Interviewer: The target is an HMA domain-containing protein from Bacteroidota: MVEVFKTNIELEQEAGLVLKKIEKQIPNSRITFDLEDCDHILRVESGSQINPNLIIEEVSALGFQVSILPDEV

The starting antibody Fv is: VH: EVKLVESGGGLVQPGGSLKLSCAASGINLERFEPSWVRQTPEKRLEWVAYIGGGRGKAYYPDTVKGRFTISRDNAKNSLYLQMSSLRSEDTAMYYCARLPAYFRDDLFESVWGAGTTVTVSS VL: DIQMTQSPSSLSASLGGKVTITCKASQDVDEMLAWYQHKPGKGPRLLIQYADKLQPDIPSRFTGSGSGRDYSFSISNLEPEDIAIYYCLQLVKGYTFGGGTQLEIK

This is the structural model for those sequences.
């Protein structure tokens, strides 16, 4: 299962912190970033169900803007 | 074999300028996000500049912002630090390096040069 | 922004002994902390990343631990090659090195 988010994360270092926090909440997930994209993409992949609101809460608590990226053409 | 070789250090008066170079071999500088780090005479390590991958956005601590400029020449596989308005506090050994960032499954490859000395003295 | 307080500033210990170095952060760094060894004439060497993850080819007598704001680094079975300055590094917000610990072997 894959969820994709837009954020305002700018630094690789900031992405590392976000990655660490999400790993604690969703063990065995694969987390990747595309910080050069205009939406500063956060992508979370897991073999199990993903609660996107949990990710939004964790990332927001770190002081970043985050929302689900719409899945449309 | 991965190598980073710094050069361009020397003696300079306060208010002066100096440009440091870092030649990379065995690794493509475009593919990682190198930093300049200095060691003061008191043996403190201080990060002074970072350049991102891709478009190469630069980042600095407040202590050098506006005075130091990091740049990269991908054709020469080289990193530079242009220093201006130098102060006695800038006296240090300057290293080019890749500093770690957290990645869950990555074995981070640490790469540092041997350094080049900058002395700012009257 | 994040200060790193490293203790002690210097240590003297015997061959085969054990030493412990600590770093305290001014705020939580959530295990995003590294330990470096620096010998004269060489670049710093990364020993431990993510508080307790030993780097490849680093002997297991080097260990790291800690969480939150409080971190420790230990060397057991001290060898002459361990004479160096050791630094912690926080990776959470900018980069901040600890003040360093000079290890001597008597």
């Amino acid at each position: 299962m894959v969820e994709v988010f837009k954020t305002n994360i700018e630094l690789e270092q900031e992405a590392g912190l976000v990655l660490k926090k999400i790993e604690k909440q969703i063990p065995n997930s694969r987390i990747t970033f595309d910080l050069e994209d205009c939406d500063h993409i956060l992508r979370v992949e897991s073999g199990s169900q993903i609660n996107p609101n949990l990710i939004i809460e964790e990332v927001s608590a770190l002081g970043f803007q985050v929302s689900i990226l719409p899945d449309e053409v | 074999e991965v190598k980073l070789v710094e050069s361009g250090g020397g003696l300079v008066q306060p208010g002066g300028s100096l440009k440091l170079s870092c030649a990379a071999s065995g690794i493509n500088l475009e593919r990682f996000e190198p930093s300049w780090v200095r060691q003061t005479p008191e043996k403190r390590l201080e990060w002074v500049a970072y350049i991102g991958g891709g478009r190469g956005k630069a980042y600095y601590p407040d202590t050098v912002k506006g005075r130091f400029t990091i740049s990269r020449d991908n054709a020469k596989n080289s990193l530079y630090l242009q220093m201006s308005s130098l102060r006695s506090e800038d006296t240090a050994m300057y290293y080019c390096a890749r500093l770690p960032a957290y990645f869950r499954d990555d074995l981070f490859e640490s790469v540092w040069g041997a350094g080049t000395t900058v002395t700012v003295s009257s | 922004d994040i200060q790193m307080t490293q203790s002690p500033s210097s240590l003297s210990a015997s061959l085969g002994g054990k030493v412990t170095i600590t770093c305290k952060a001014s705020q939580d760094v959530d295990e995003m902390l590294a330990w470096y060894q620096h010998k004269p004439g060489k670049g710093p060497r990364l020993l431990i990343q993510y508080a307790d993850k030993l780097q490849p080819d680093i002997p297991s007598r080097f260990t790291g631990s800690g969480s939150g704001r409080d971190y420790s680094f230990s060397i057991s079975n001290l060898e002459p090659e361990d004479i160096a300055i050791y630094y912690c590094l926080q990776l959470v917000k900018g980069y901040t090195f600890g003040g360093g610990t000079q290890l001597e072997i008597k």

Designer: All structures and binding effects here are computed, not measured.

Interviewer: Numbering each chain sequentially, with H: for heavy and L: for light, do H:tyrosine 102 to serine and L:tyrosine 95 to asparagine together weaken the interaction?

Designer: H:Tyr102 lies against target Gly16, Leu19 and Lys20 and hydrogen-bonds to Glu23; L:Tyr95 grazes target Gln13. Yes, predicted binding weakens. No reliable pose emerges, and neither substitution can be blamed alone.

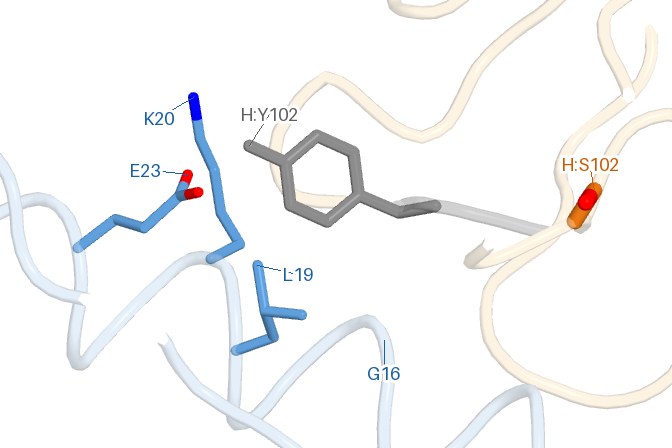
H:tyrosine 102 to serine, overlaid on the parent's pose by target Gly16, Leu19, Lys20 and Glu23, with the old side chain gray, the new orange and the target blue. These views use one predicted model apiece and draw its polar contacts as dashes; a bond that most other predictions lack is treated as absent in the text.

Interviewer: Would a candidate with H:glutamate 33 to glutamine outcompete the parent?

Designer: H:Glu33 presses against target Glu12, a like charge. Yes, it is predicted to win, and becomes the parent. Glutamine hydrogen-bonds to the backbone of target Glu10 and Glu12 and contacts Leu11. The amide probably relieves repulsion while supplying a donor.

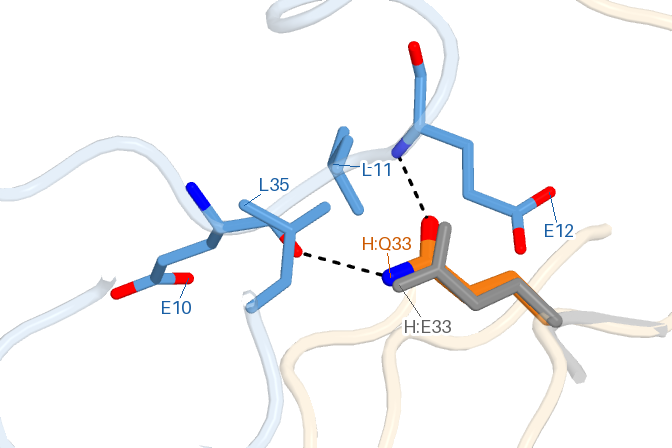
H:glutamate 33 to glutamine in the new pose, with target Glu10, Leu11, Glu12 and Leu35.

Interviewer: Is H:phenylalanine 32 to tyrosine neutral for binding?

Designer: H:Phe32 brushes target Glu12. No, it's predicted to be detrimental. Tyrosine holds no lasting contact, and H:Arg104 trades target Leu19 and Glu23 for Glu12, suggesting an indirect effect.

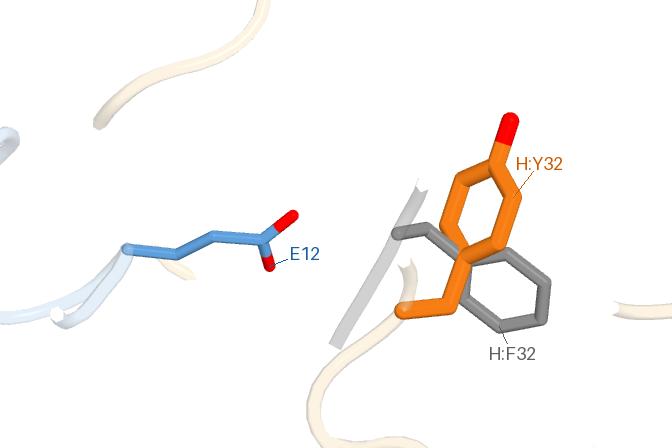
H:phenylalanine 32 to tyrosine, with target Glu12.

Interviewer: Does H:phenylalanine 103 to valine weaken the interaction?

Designer: H:Phe103 rests against target Glu12, Ala15 and Phe33. Yes, the modelled interaction weakens. Valine seems too short to keep those contacts, and H:Tyr102 shifts toward target Glu12, losing its bond to Glu23.

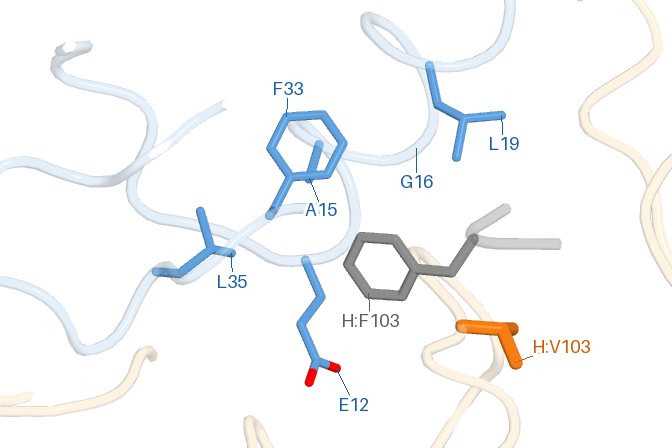
H:phenylalanine 103 to valine, with target Glu12, Ala15 and Phe33.

Interviewer: Would H:glycine 52 to valine plus H:aspartate 105 to arginine outcompete the parent?

Designer: H:Gly52 skims target Leu11; H:Asp105 has no stable contact. No, the candidate is expected to lose. Valine only grazes target Glu10 and Leu11, and arginine finds no partner. Contacts shift elsewhere without clearly explaining the loss.

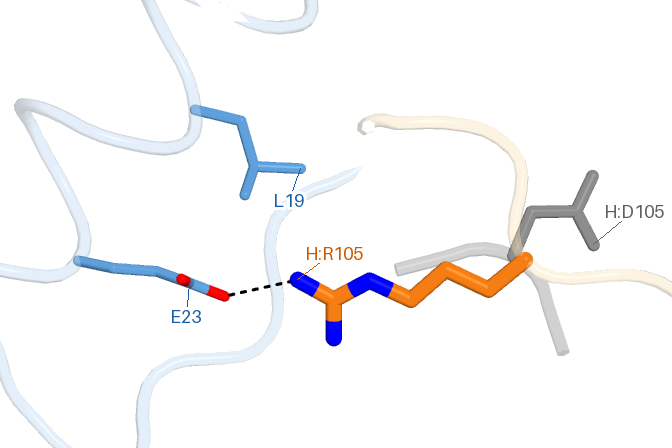
H:aspartate 105 to arginine, with target Leu19 and Glu23.

Interviewer: Is H:tyrosine 102 to glycine neutral?

Designer: The tyrosine covers target Gly16, Leu19, Lys20 and Glu23. No, it's predicted to be severely detrimental, with no dependable pose. Glycine probably strips away packing surface and loosens the loop.

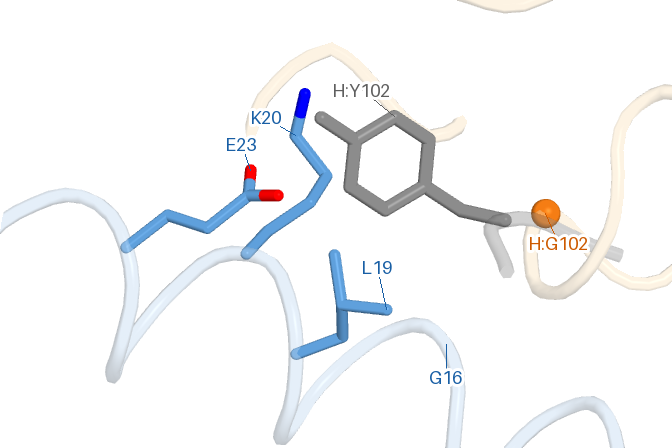
H:tyrosine 102 to glycine, with target Gly16, Leu19, Lys20 and Glu23.

Interviewer: Does L:valine 92 to aspartate weaken the interaction?

Designer: L:Val92 lightly touches target Gln13 and Leu17. Yes, predicted binding weakens greatly. The pose is uncertain, but placing a charge beside that leucine may be costly.

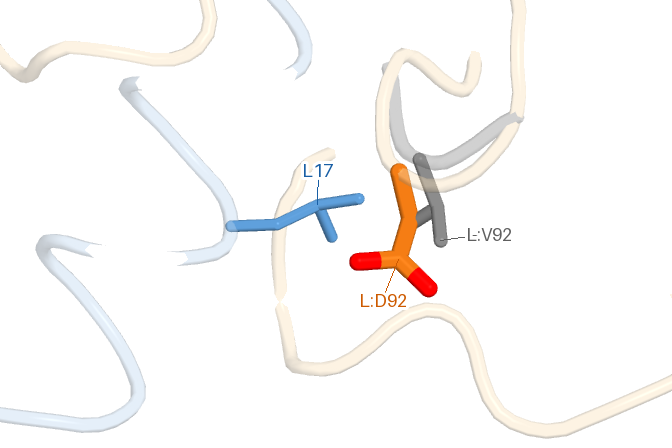
L:valine 92 to aspartate, overlaid on the parent's pose by target Leu17.

Interviewer: Would H:proline 34 to methionine plus H:phenylalanine 103 to valine outcompete the parent?

Designer: H:Pro34 has no regular partner, while H:Phe103 meets target Glu12, Ala15 and Phe33. No, it is predicted to lose badly, without a settled pose. Valine alone costs less, so replacing the proline probably adds harm, perhaps by altering loop shape.

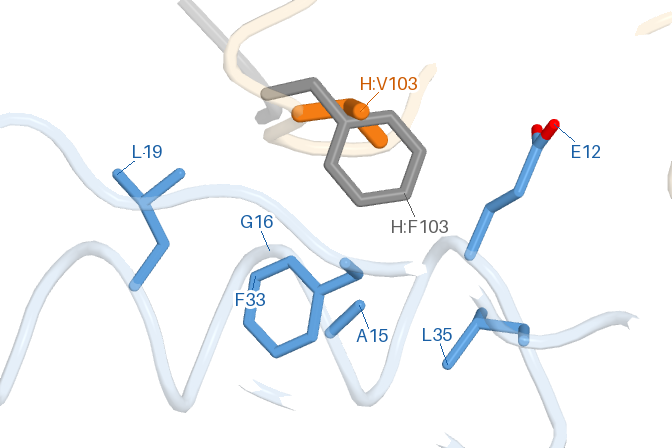
H:phenylalanine 103 to valine, with target Glu12, Ala15 and Phe33.

Interviewer: Is H:glycine 53 to proline with H:arginine 104 to glutamine neutral?

Designer: H:Gly53 has no lasting contact; H:Arg104 touches target Leu19 and forms a salt bridge with Glu23. No, the pair is predicted to be strongly beneficial, and this candidate becomes the parent. Proline nestles against target Leu35 and Glu36, while glutamine holds no partner. H:Gln33 gains a hydrogen bond to target Gln13, and H:Tyr102 trades target Lys20 and its Glu23 bond for Ala15. Proline may add packing and rigidity, but the two contributions cannot be separated.

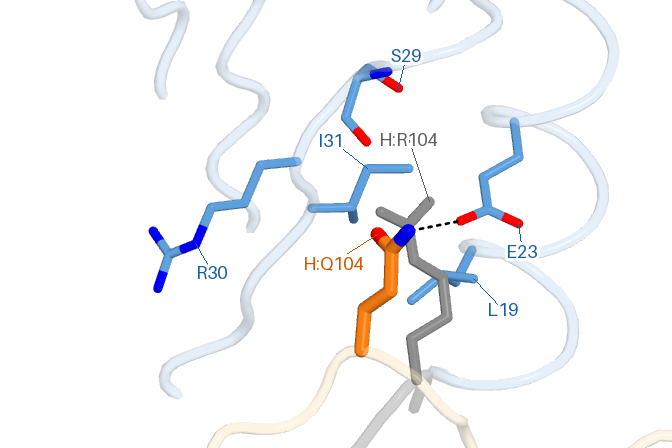
H:arginine 104 to glutamine, with target Leu19, Glu23 and Ser29.

Interviewer: Does H:aspartate 105 to arginine alone weaken the interaction?

Designer: The aspartate still lacks a target partner. Yes, modelled binding weakens. Arginine just reaches target Ser29, while L:Met32 and L:Tyr50 lose contacts with target Gly16. Reversing the charge may reposition the loop.

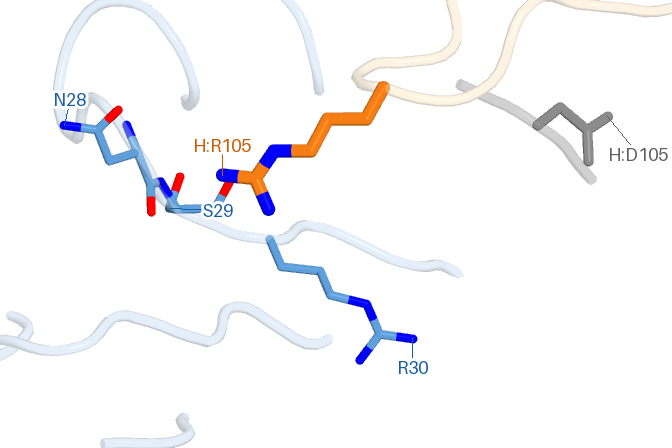
H:aspartate 105 to arginine in the new pose, with target Asn28, Ser29 and Arg30.

Interviewer: Would H:phenylalanine 103 to valine outcompete this parent?

Designer: Here H:Phe103 has no persistent target contact. Plausibly not; they look evenly matched in the predictions, and the parent stays. Valine brushes target Leu19. The ring apparently matters only when the pose uses it.

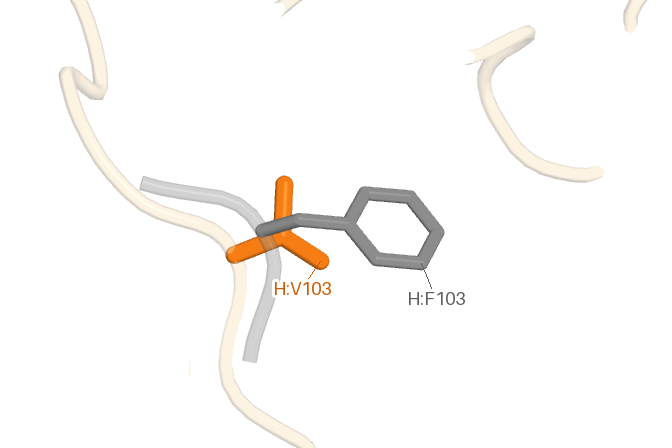
H:phenylalanine 103 to valine, with no target residue close enough to draw.

Interviewer: Is H:alanine 101 to glutamine with L:glycine 94 to leucine neutral?

Designer: H:Ala101 sits against target Glu12 and Gln13, and L:Gly94 grazes that same Gln13. No, it's predicted to be highly detrimental, leaving no trustworthy pose. Either larger side chain might crowd the target helix.

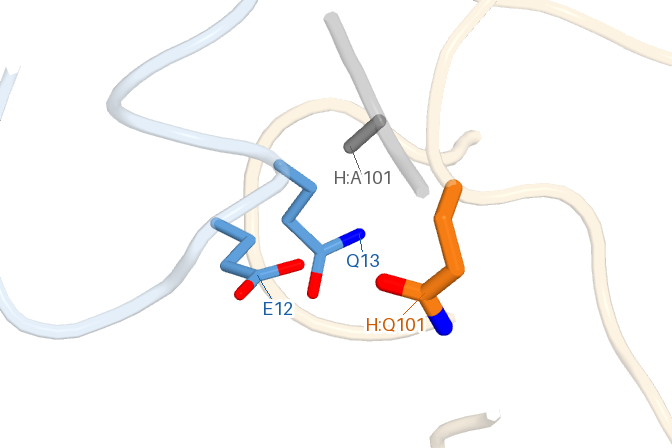
H:alanine 101 to glutamine, with target Glu12 and Gln13.

Interviewer: Does H:tyrosine 102 to aspartate weaken the interaction?

Designer: The ring now covers target Ala15, Gly16, Leu19 and Phe33. Yes, computed binding weakens. Aspartate merely skims Gly16; a short, charged group probably suits this nonpolar patch poorly.

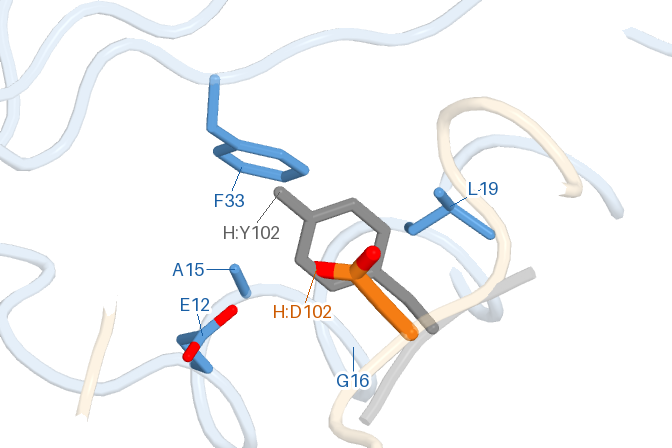
H:tyrosine 102 to aspartate, with target Ala15, Gly16, Leu19 and Phe33.

Interviewer: Would H:arginine 31 to asparagine outcompete the parent?

Designer: H:Arg31 lies along target Glu36 in a salt bridge. No, it is expected to lose. Asparagine hardly reaches Glu36, and new bonds from H:Gln104 to the target backbone apparently cannot replace the charge pair.

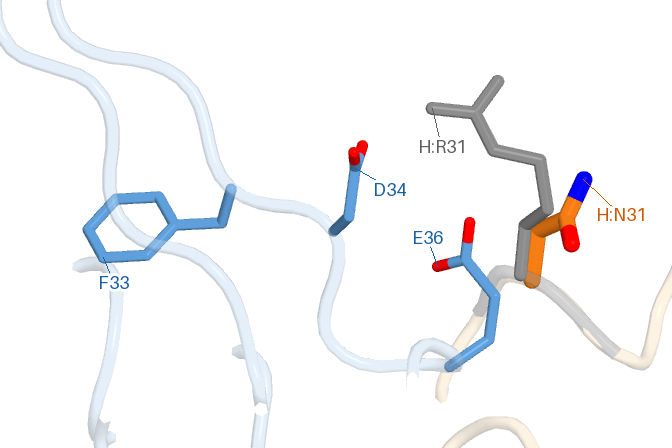
H:arginine 31 to asparagine, with target Phe33, Asp34 and Glu36.

Interviewer: Is H:glycine 54 to tyrosine with H:proline 100 to arginine neutral?

Designer: H:Gly54 grazes target Glu36, and H:Pro100 target Glu12. No, it's predicted to be detrimental. Tyrosine leans on Glu36, but arginine only brushes Glu12, and L:Tyr50 loses contacts with target Gly16 and Lys20. Either substitution could reshape its loop.

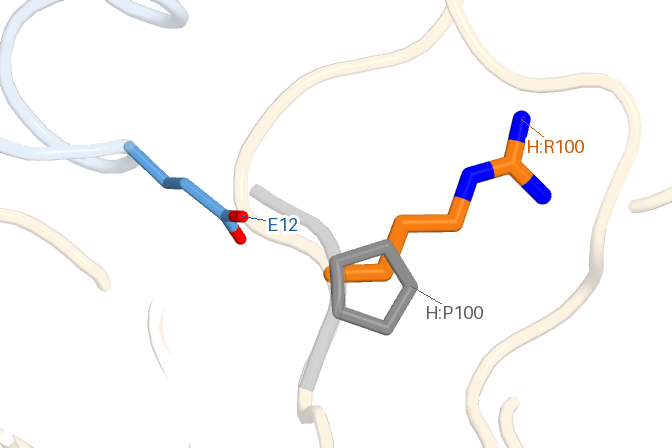
H:proline 100 to arginine, with target Glu12.

Interviewer: Does H:leucine 107 to proline weaken the interaction?

Designer: H:Leu107 has no consistent target contact. No, the predicted interaction is essentially unaffected, and the parent stays. Proline finds no partner either, which probably explains the tolerance.

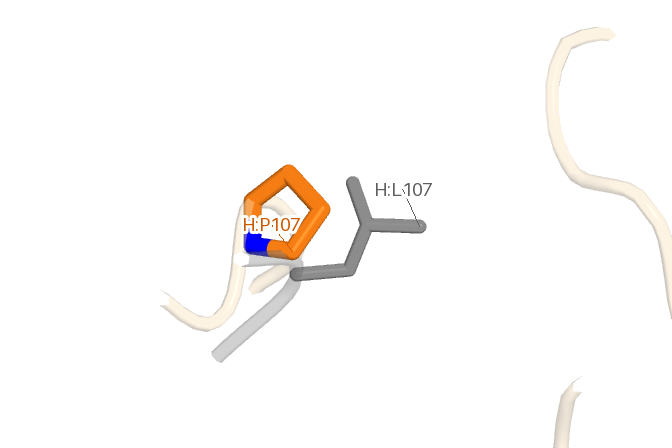
H:leucine 107 to proline, with no target residue close enough to draw.

Interviewer: Would H:aspartate 105 to arginine plus L:leucine 91 to alanine outcompete the parent?

Designer: H:Asp105 has no target partner; L:Leu91 skims target Gln13. No, it is predicted to lose heavily. Arginine pairs with target Glu23 and alanine still skims Gln13, but H:Arg98 loses its salt bridge to target Glu12. Arginine alone costs less, so the leucine may help support the loops.

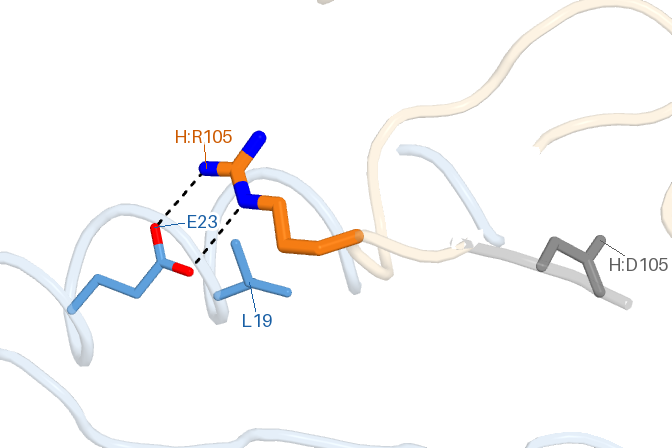
H:aspartate 105 to arginine in the new pose, with target Leu19 and Glu23.

Interviewer: Is H:glycine 52 to arginine with H:glycine 54 to alanine neutral?

Designer: H:Gly52 lightly touches target Glu10 and Leu11, and H:Gly54 target Glu36. No, it's predicted to be very detrimental. Arginine hydrogen-bonds to the backbone of target Glu10 and Leu35, and alanine meets Glu36, but H:Arg31 loses its salt bridge there. The added bulk may displace more useful contacts.

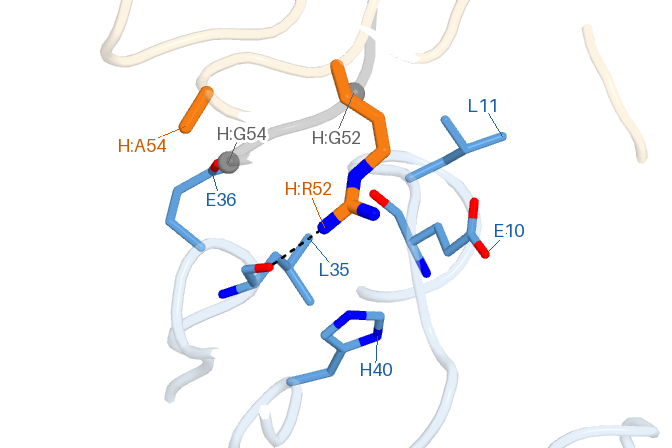
H:glycine 52 to arginine and H:glycine 54 to alanine, with target Glu10, Leu11, Leu35 and Glu36.

Interviewer: Which design comes out best overall?

Designer: The one combining H:glutamate 33 to glutamine, H:glycine 53 to proline and H:arginine 104 to glutamine. Its predicted binding is far better than the starting design's, with moderate confidence in the interface. Its sequence is: VH: EVKLVESGGGLVQPGGSLKLSCAASGINLERFQPSWVRQTPEKRLEWVAYIGPGRGKAYYPDTVKGRFTISRDNAKNSLYLQMSSLRSEDTAMYYCARLPAYFQDDLFESVWGAGTTVTVSS VL: DIQMTQSPSSLSASLGGKVTITCKASQDVDEMLAWYQHKPGKGPRLLIQYADKLQPDIPSRFTGSGSGRDYSFSISNLEPEDIAIYYCLQLVKGYTFGGGTQLEIK

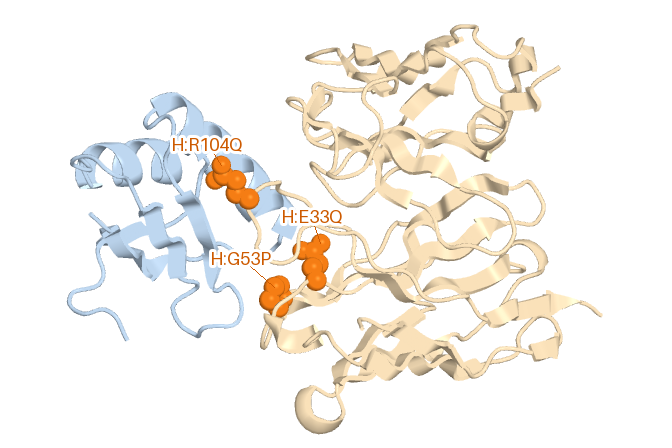
The final complex, with the target pale blue, the binder pale orange and substituted side chains as orange spheres.

Interviewer: What does this target want from a binder?

Designer: The predictions favor a neutral amide at H:Gln33 beside target Glu12 and Gln13, and an aromatic ring at H:Tyr102 over target Ala15, Gly16, Leu19 and Phe33. They favor H:Pro53 against target Leu35 and Glu36, together with H:Gln104. Charges are complementary in the model: H:Arg31 and H:Arg98 meet target Glu36 and Glu12, while L:Asp30 and L:Glu31 meet target Lys21 and Lys20, though only H:Arg31 is probed by substitution. H:Tyr50, H:Tyr59, L:Met32, L:Tyr50 and L:Tyr95 supply further packing along and beside the target helix.

The predictions disfavor acids at H:33, H:102 and L:92, arginine at H:105 and tyrosine at H:32. Paired substitutions suggest, less certainly, keeping H:Gly52, H:Gly54, H:Ala101 and L:Gly94 small and retaining H:Pro34 and L:Leu91. A new contact is no guarantee of better predicted binding when it displaces established ones.